Researcher: What surface of the target does this binder cover?

Modeller: The target is an SRPBCC family protein from Roseobacteraceae. The 80-residue minibinder covers a helical face rich in leucine and alanine, along with a neighbouring patch of acidic side chains and exposed backbone. The structures and effects described here are computed predictions, plausible but not verified by measurement.

Researcher: The target sequence is MTIIAKVSATAISLLSATTAWAADYKVKRSLELQSSPTRAWHTIGDFCDIDDWHPKVSGCSLKVMDGSLVRVLTLEGGDEVTQKRIAQEAGLSYTYKTVRSSSPVENHTATLSVEPLGKPLIEWSANFSSDDPAMEQVIVDEIEAGLAAIDLLLAASGSR

The starting binder is SREAVKASLSSDFLRRVFPLLVVFHRKAQRRSGITDAAEFMAAFRERNRLLLGMFSPEERRAVLDYLREEFEAEQRRRAQ

This is the structural model for those sequences.
Amino acid sequence: MTIIAKVSATAISLLSATTAWAADYKVKRSLELQSSPTRAWHTIGDFCDIDDWHPKVSGCSLKVMDGSLVRVLTLEGGDEVTQKRIAQEAGLSYTYKTVRSSSPVENHTATLSVEPLGKPLIEWSANFSSDDPAMEQVIVDEIEAGLAAIDLLLAASGSR
Amino acid sequence: SREAVKASLSSDFLRRVFPLLVVFHRKAQRRSGITDAAEFMAAFRERNRLLLGMFSPEERRAVLDYLREEFEAEQRRRAQ
Repeated sequence: MTIIAKVSATAISLLSATTAWAADYKVKRSLELQSSPTRAWHTIGDFCDIDDWHPKVSGCSLKVMDGSLVRVLTLEGGDEVTQKRIAQEAGLSYTYKTVRSSSPVENHTATLSVEPLGKPLIEWSANFSSDDPAMEQVIVDEIEAGLAAIDLLLAASGSR
Repeated sequence: SREAVKASLSSDFLRRVFPLLVVFHRKAQRRSGITDAAEFMAAFRERNRLLLGMFSPEERRAVLDYLREEFEAEQRRRAQ
């Protein structure tokens, strides 16, 4: 994912404060793995594992809705977010959409994955729209904080 | 103090791990109903064994002492 996608949405929103329309964003960040993708996925890959590795998540509970796995996250500060897992590749990735949130974000979908071939990576990406120009940076900050914490947790597990 | 403990750590890597432990300590305190400091800290040590294992014994003691003091201070605030 290139910085170009960020520029197109952010620049318009900052100077056009009277704009009524939402902007679309695509964000992606990656973490180079120093351990096997299998070990990394054991740490991060269950749908509520995020409660164990993400510093801004204070709770997670699972339920099943219409045959789909759903997580309800409690965030730092007490807000709740409900997310439905819409796809997965066993041992490699899951994709989810946000179905309830207090944030001014629409059409939020995201994928957390490990890339096992070539240079091993963890990758976390999201697509969303918002009429709040600050939301792109908020989502980027959340992704970067999670990846930074994963980096430290994997280092501590002796994955080197 | 938090700053003093951080400054005493032997590496930049450990100075990155310490803030994460502070965050995990805050999360555990909010989630747990435990009010006894010894009981809370025992559970915290067990849950965070791998991160704490990165520190030398002396560094780990300084980190854990700081976190116990933070727990006790928060319990005093709640009692007011």

The first trial is L20I, in the binder's second helix, where the leucine rests against target A149 and L152. Should we consider it a downgrade?

Modeller: Yes, a large predicted downgrade. No reliable bound arrangement emerges. Isoleucine is just as hydrophobic but branches next to the backbone, so shape probably matters on this face.

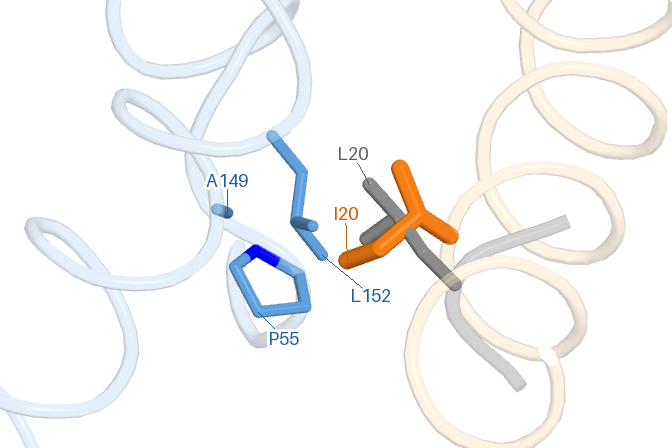
L20I beside target P55, A149 and L152, with the old side chain gray, the new one orange and target residues blue. Here and below, any dashes link polar atoms that lie close in one sampled model; the text counts only contacts that most of the models share.

Researcher: L51M changes a third-helix leucine that touches target L153 and A156. Which way does affinity shift?

Modeller: Downward; predicted affinity drops sharply. The binder's placement becomes uncertain. Perhaps the longer, more flexible methionine sits less snugly than leucine.

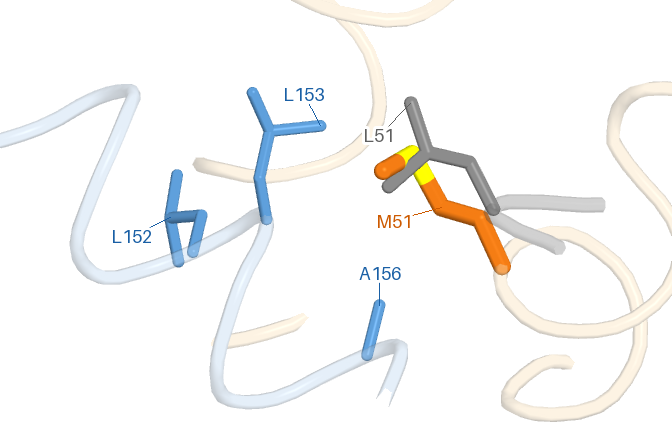
L51M with target L152, L153 and A156.

Researcher: R31K replaces a second-helix arginine that forms a salt bridge with target D51. Is that enhancing, neutral or detrimental?

Modeller: Enhancing, by prediction, so R31K enters the working design. Lysine keeps the salt bridge, and binder V17 now meets target L152. The shorter side chain may let the helix settle differently while preserving the charge pair.

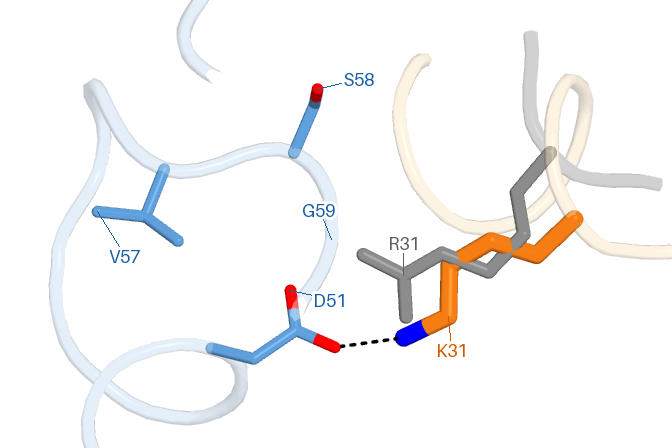
R31K with target D51, V57, S58 and G59.

Researcher: Binder R16, in the second helix, pairs with target D151 and leans on L152. Is R16F a step down from the working design?

Modeller: Yes, it is predicted to be far worse, with no dependable pose. Phenylalanine could in principle cover a leucine, but it lacks arginine's charge and flexibility, and either loss might matter.

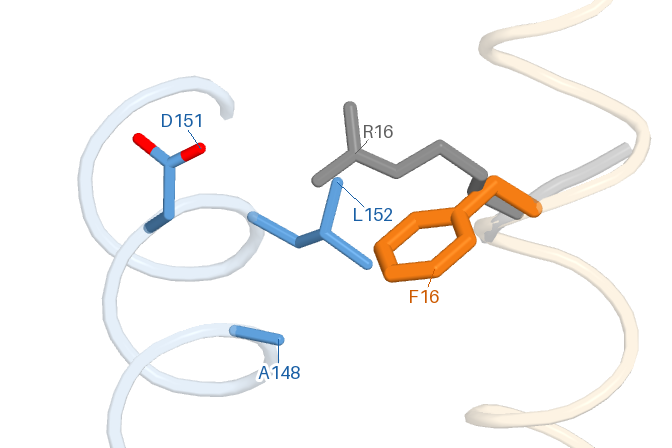
R16F, overlaid on the earlier design's pose, with target A148, D151 and L152.

Researcher: The next trial combines R16Y, at that same position, with K27Y. Binder K27, also in the second helix, hydrogen-bonds to the backbone of target D51, H54 and V57 and forms a salt bridge with D51. Where does affinity go?

Modeller: It is expected to fall steeply, and the complex is poorly defined. Tyrosine seems a poor substitute for an ammonium group that can donate hydrogen bonds in several directions, but this trial cannot separate the two mutations.

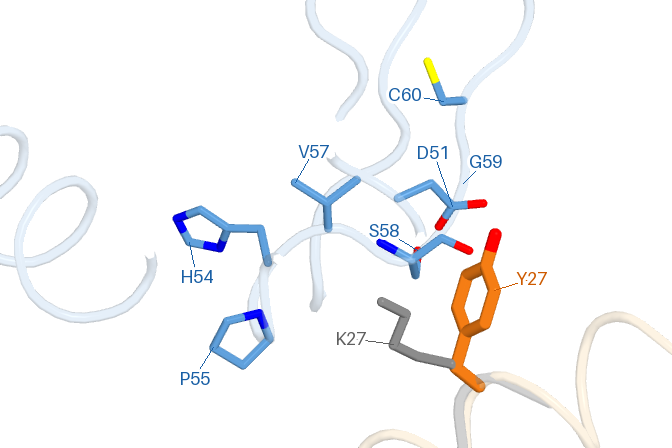
K27Y, overlaid on the earlier design's pose, with target D51, H54, P55, V57 and S58.

Researcher: How would you classify K27R, which puts arginine at that backbone site?

Modeller: Strongly detrimental to predicted affinity. Arginine still bonds to the backbone of target D51, H54 and V57, adds that of P55 and touches S58. However, the salt bridge to target D51 goes, as does the contact between binder V17 and target L152. The broader charged group may displace the helix, so extra hydrogen bonds need not mean a better fit.

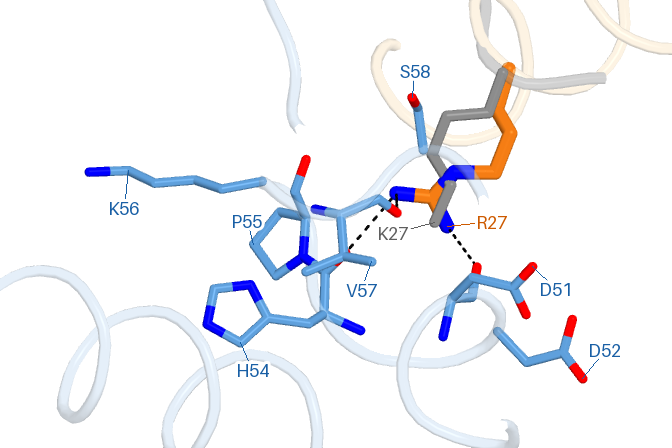
K27R with target D51, H54, P55, V57 and S58.

Researcher: In the third helix, binder L50 lies against target A156 and S157, and binder L51 against target L153 and A156. Is L50R with L51I a downgrade?

Modeller: Yes, a large one in the predictions, leaving no trustworthy pose. Arginine brings charge to a mostly nonpolar patch, while isoleucine moves the branch point. Either could disturb the packing.

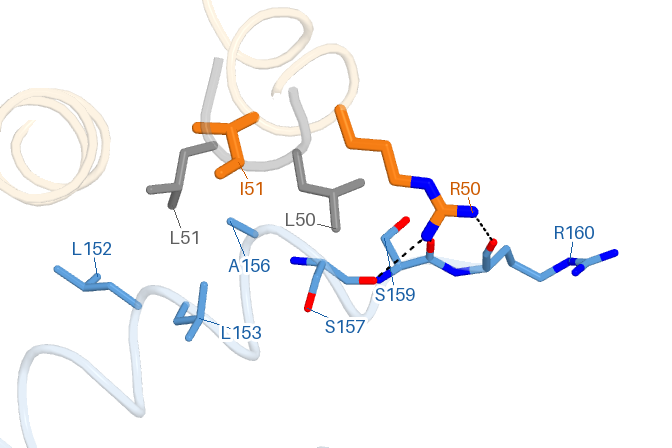
L50R and L51I with target L152, L153, A156 and S157.

Researcher: R16V changes the arginine that reaches target D151 and L152. Which direction do you predict?

Modeller: Downward; computed affinity drops a long way, and the new contacts are uncertain. Valine is short, uncharged and less suited to a helix, any of which could contribute.

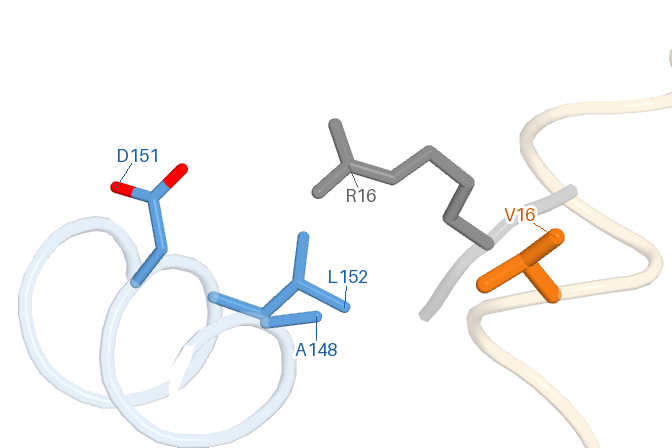
R16V with target A148, D151 and L152.

Researcher: K27M replaces the lysine held by target D51, H54 and V57. Does it help, hurt or change nothing?

Modeller: It is predicted to hurt badly, with no settled binding mode. Methionine roughly matches lysine's shape but has no charge or side-chain hydrogen-bond donor, which suggests that lysine's tip is what this site needs.

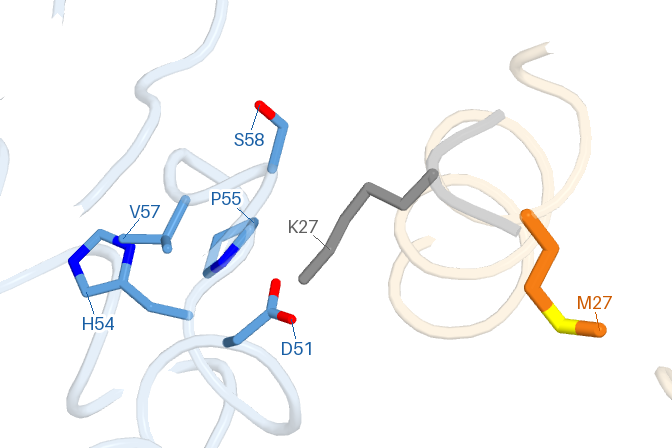
K27M, overlaid on the earlier design's pose, with target D51, H54, P55, V57 and S58.

Researcher: Now R16Y, at the position facing target D151 and L152, comes with M54I, which changes a third-helix methionine touching target A156. Does that count as a downgrade?

Modeller: Yes, predicted binding is much weaker, and the binder cannot be placed with confidence. The other replacements of R16 make tyrosine a plausible cause, leaving the effect of M54I unknown.

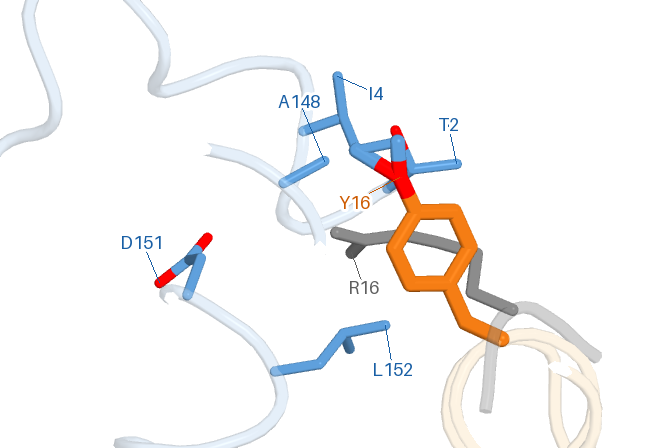
R16Y with target T2, I4, A148, D151 and L152.

Researcher: F24M changes a second-helix phenylalanine that sits on target L153. Does affinity rise or fall?

Modeller: Modelled affinity falls sharply, without a clear bound structure. The broad, rigid ring probably fills this hydrophobic spot in a way that a slender methionine cannot.

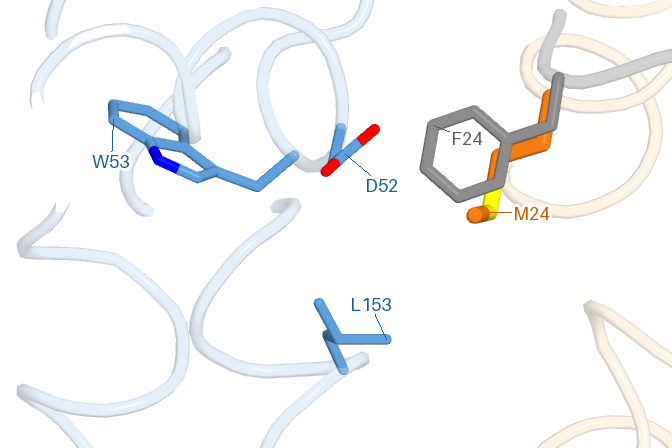
F24M with target D52, W53 and L153.

Researcher: K27I and K31D come together. Both lysines pair with target D51, and binder K27 also makes those backbone hydrogen bonds. How do you classify the combination?

Modeller: Highly detrimental in the prediction, with no convincing pose. Removing two positive charges and adding a negative one likely creates repulsion at this acidic patch, though neither mutation's share is isolated.

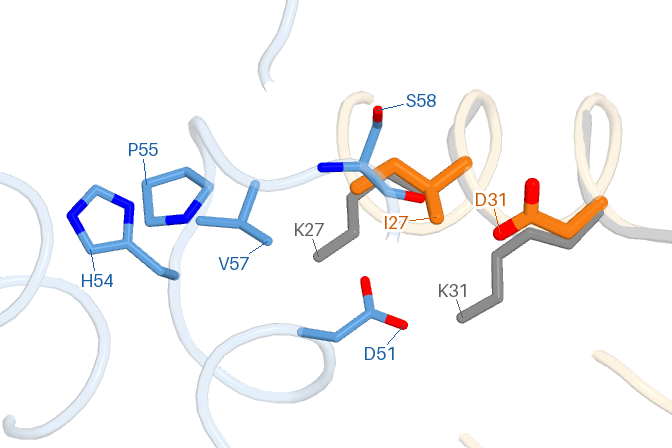
K27I and K31D, overlaid on the earlier design's pose, with target D51, H54, P55, V57 and S58.

Researcher: V17A shortens the second-helix valine that contacts target L152. Is it a downgrade from the working design, which still carries only R31K?

Modeller: No, a large predicted upgrade, and it is carried forward. Alanine only grazes target L152, but binder L20 gains target L153 and binder M54 gains target S159, while binder L51 loses target L153. The smaller residue may let its neighbours seat better, and alanine also favors helix formation.

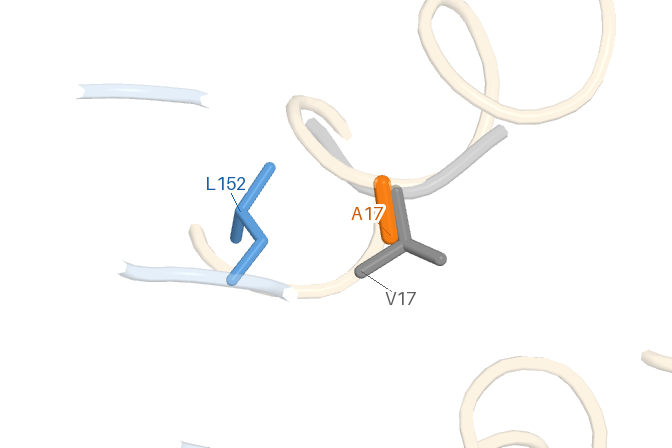
V17A with target L152.

Researcher: Next are R30E and R47K. Binder R30, in the second helix, forms a salt bridge with target E76, and binder R47, in the third, forms one with target D52. Which way does affinity move?

Modeller: Upward; predicted affinity rises, and both join the working design. K47 keeps the bridge to target D52, E30 has no lasting target contact, and binder K27 loses its bridge to target D51. These contacts do not explain the gain, and neither mutation can be credited alone.

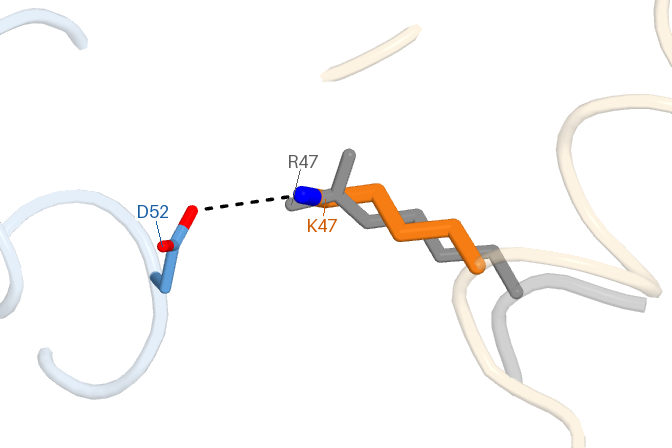
R47K with target D52.

Researcher: L50H replaces the leucine against target A156 and S157. Enhancing, neutral or detrimental?

Modeller: Neutral; expected affinity is about the same, so the working design keeps leucine. Histidine retains target A156 and loses S157, suggesting that the serine contact contributes little.

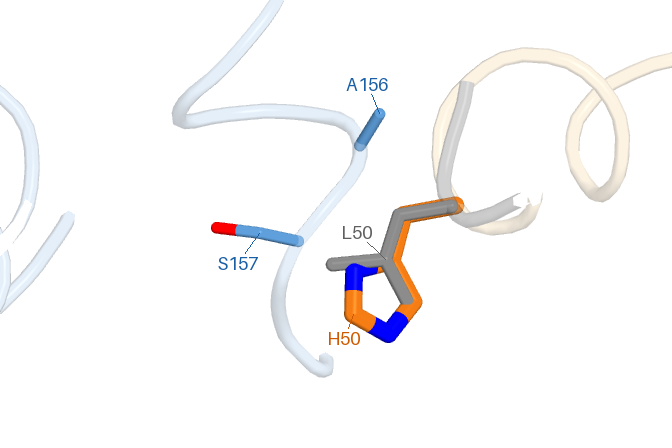
L50H with target A156 and S157.

Researcher: In the working design, binder R16 now touches only target L152, and binder M54 only target A156. Is R16A with M54F a step down?

Modeller: Yes, a large predicted step down. Alanine still touches target L152, and phenylalanine spreads over target A155, A156 and S159, so the contacts offer no clear explanation. Losing arginine would fit the earlier trials, but the bulky ring could also be responsible.

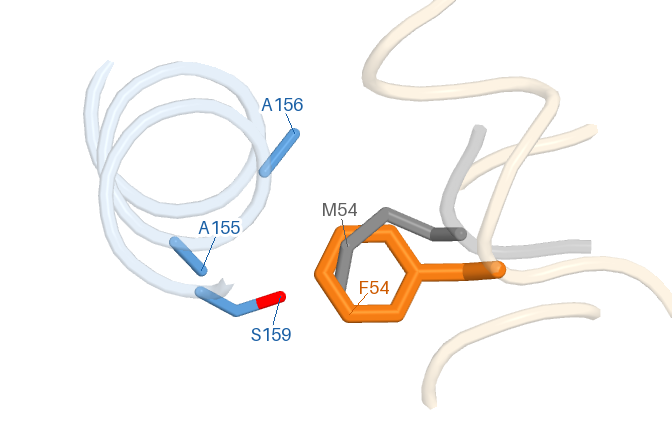
M54F with target A155, A156 and S159.

Researcher: Which design comes out best overall?

Modeller: The one carrying V17A, R30E, R31K and R47K. It is predicted to bind far better than the start, with a confidently modelled interface. Its sequence is SREAVKASLSSDFLRRAFPLLVVFHRKAQEKSGITDAAEFMAAFREKNRLLLGMFSPEERRAVLDYLREEFEAEQRRRAQ

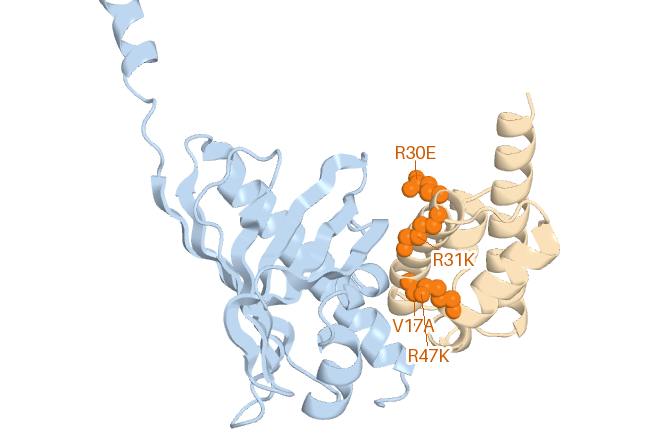
The final complex, with the target pale blue, the binder pale orange and side chains that differ from the start as orange spheres.

Researcher: What does this target want from a binder?

Modeller: The predictions favor well-fitted hydrophobic side chains along the target helix from A149 to S157, supplied by binder F13, L20, F24, L50, L51 and M54. Binder F24 also reaches target W53, and binder V23 covers target P55. Leucine is preferred at binder positions 20 and 51 and phenylalanine at 24, where even conservative swaps fare poorly. Position 17 does better with alanine than valine, and 50 tolerates histidine. Every variant lacking arginine at 16 fares much worse, although its salt bridge is absent from the final model.

At the acidic patch, the predictions favor positive charge: binder K31 against target D51, binder K47 against target D52, and binder R26 against target E76. Binder position 27 calls for lysine, bonded to the backbone of target D51, H54 and V57. They argue against replacing that lysine, even with arginine, against removing positive charge facing the aspartates, and against treating hydrophobic side chains of similar size as interchangeable.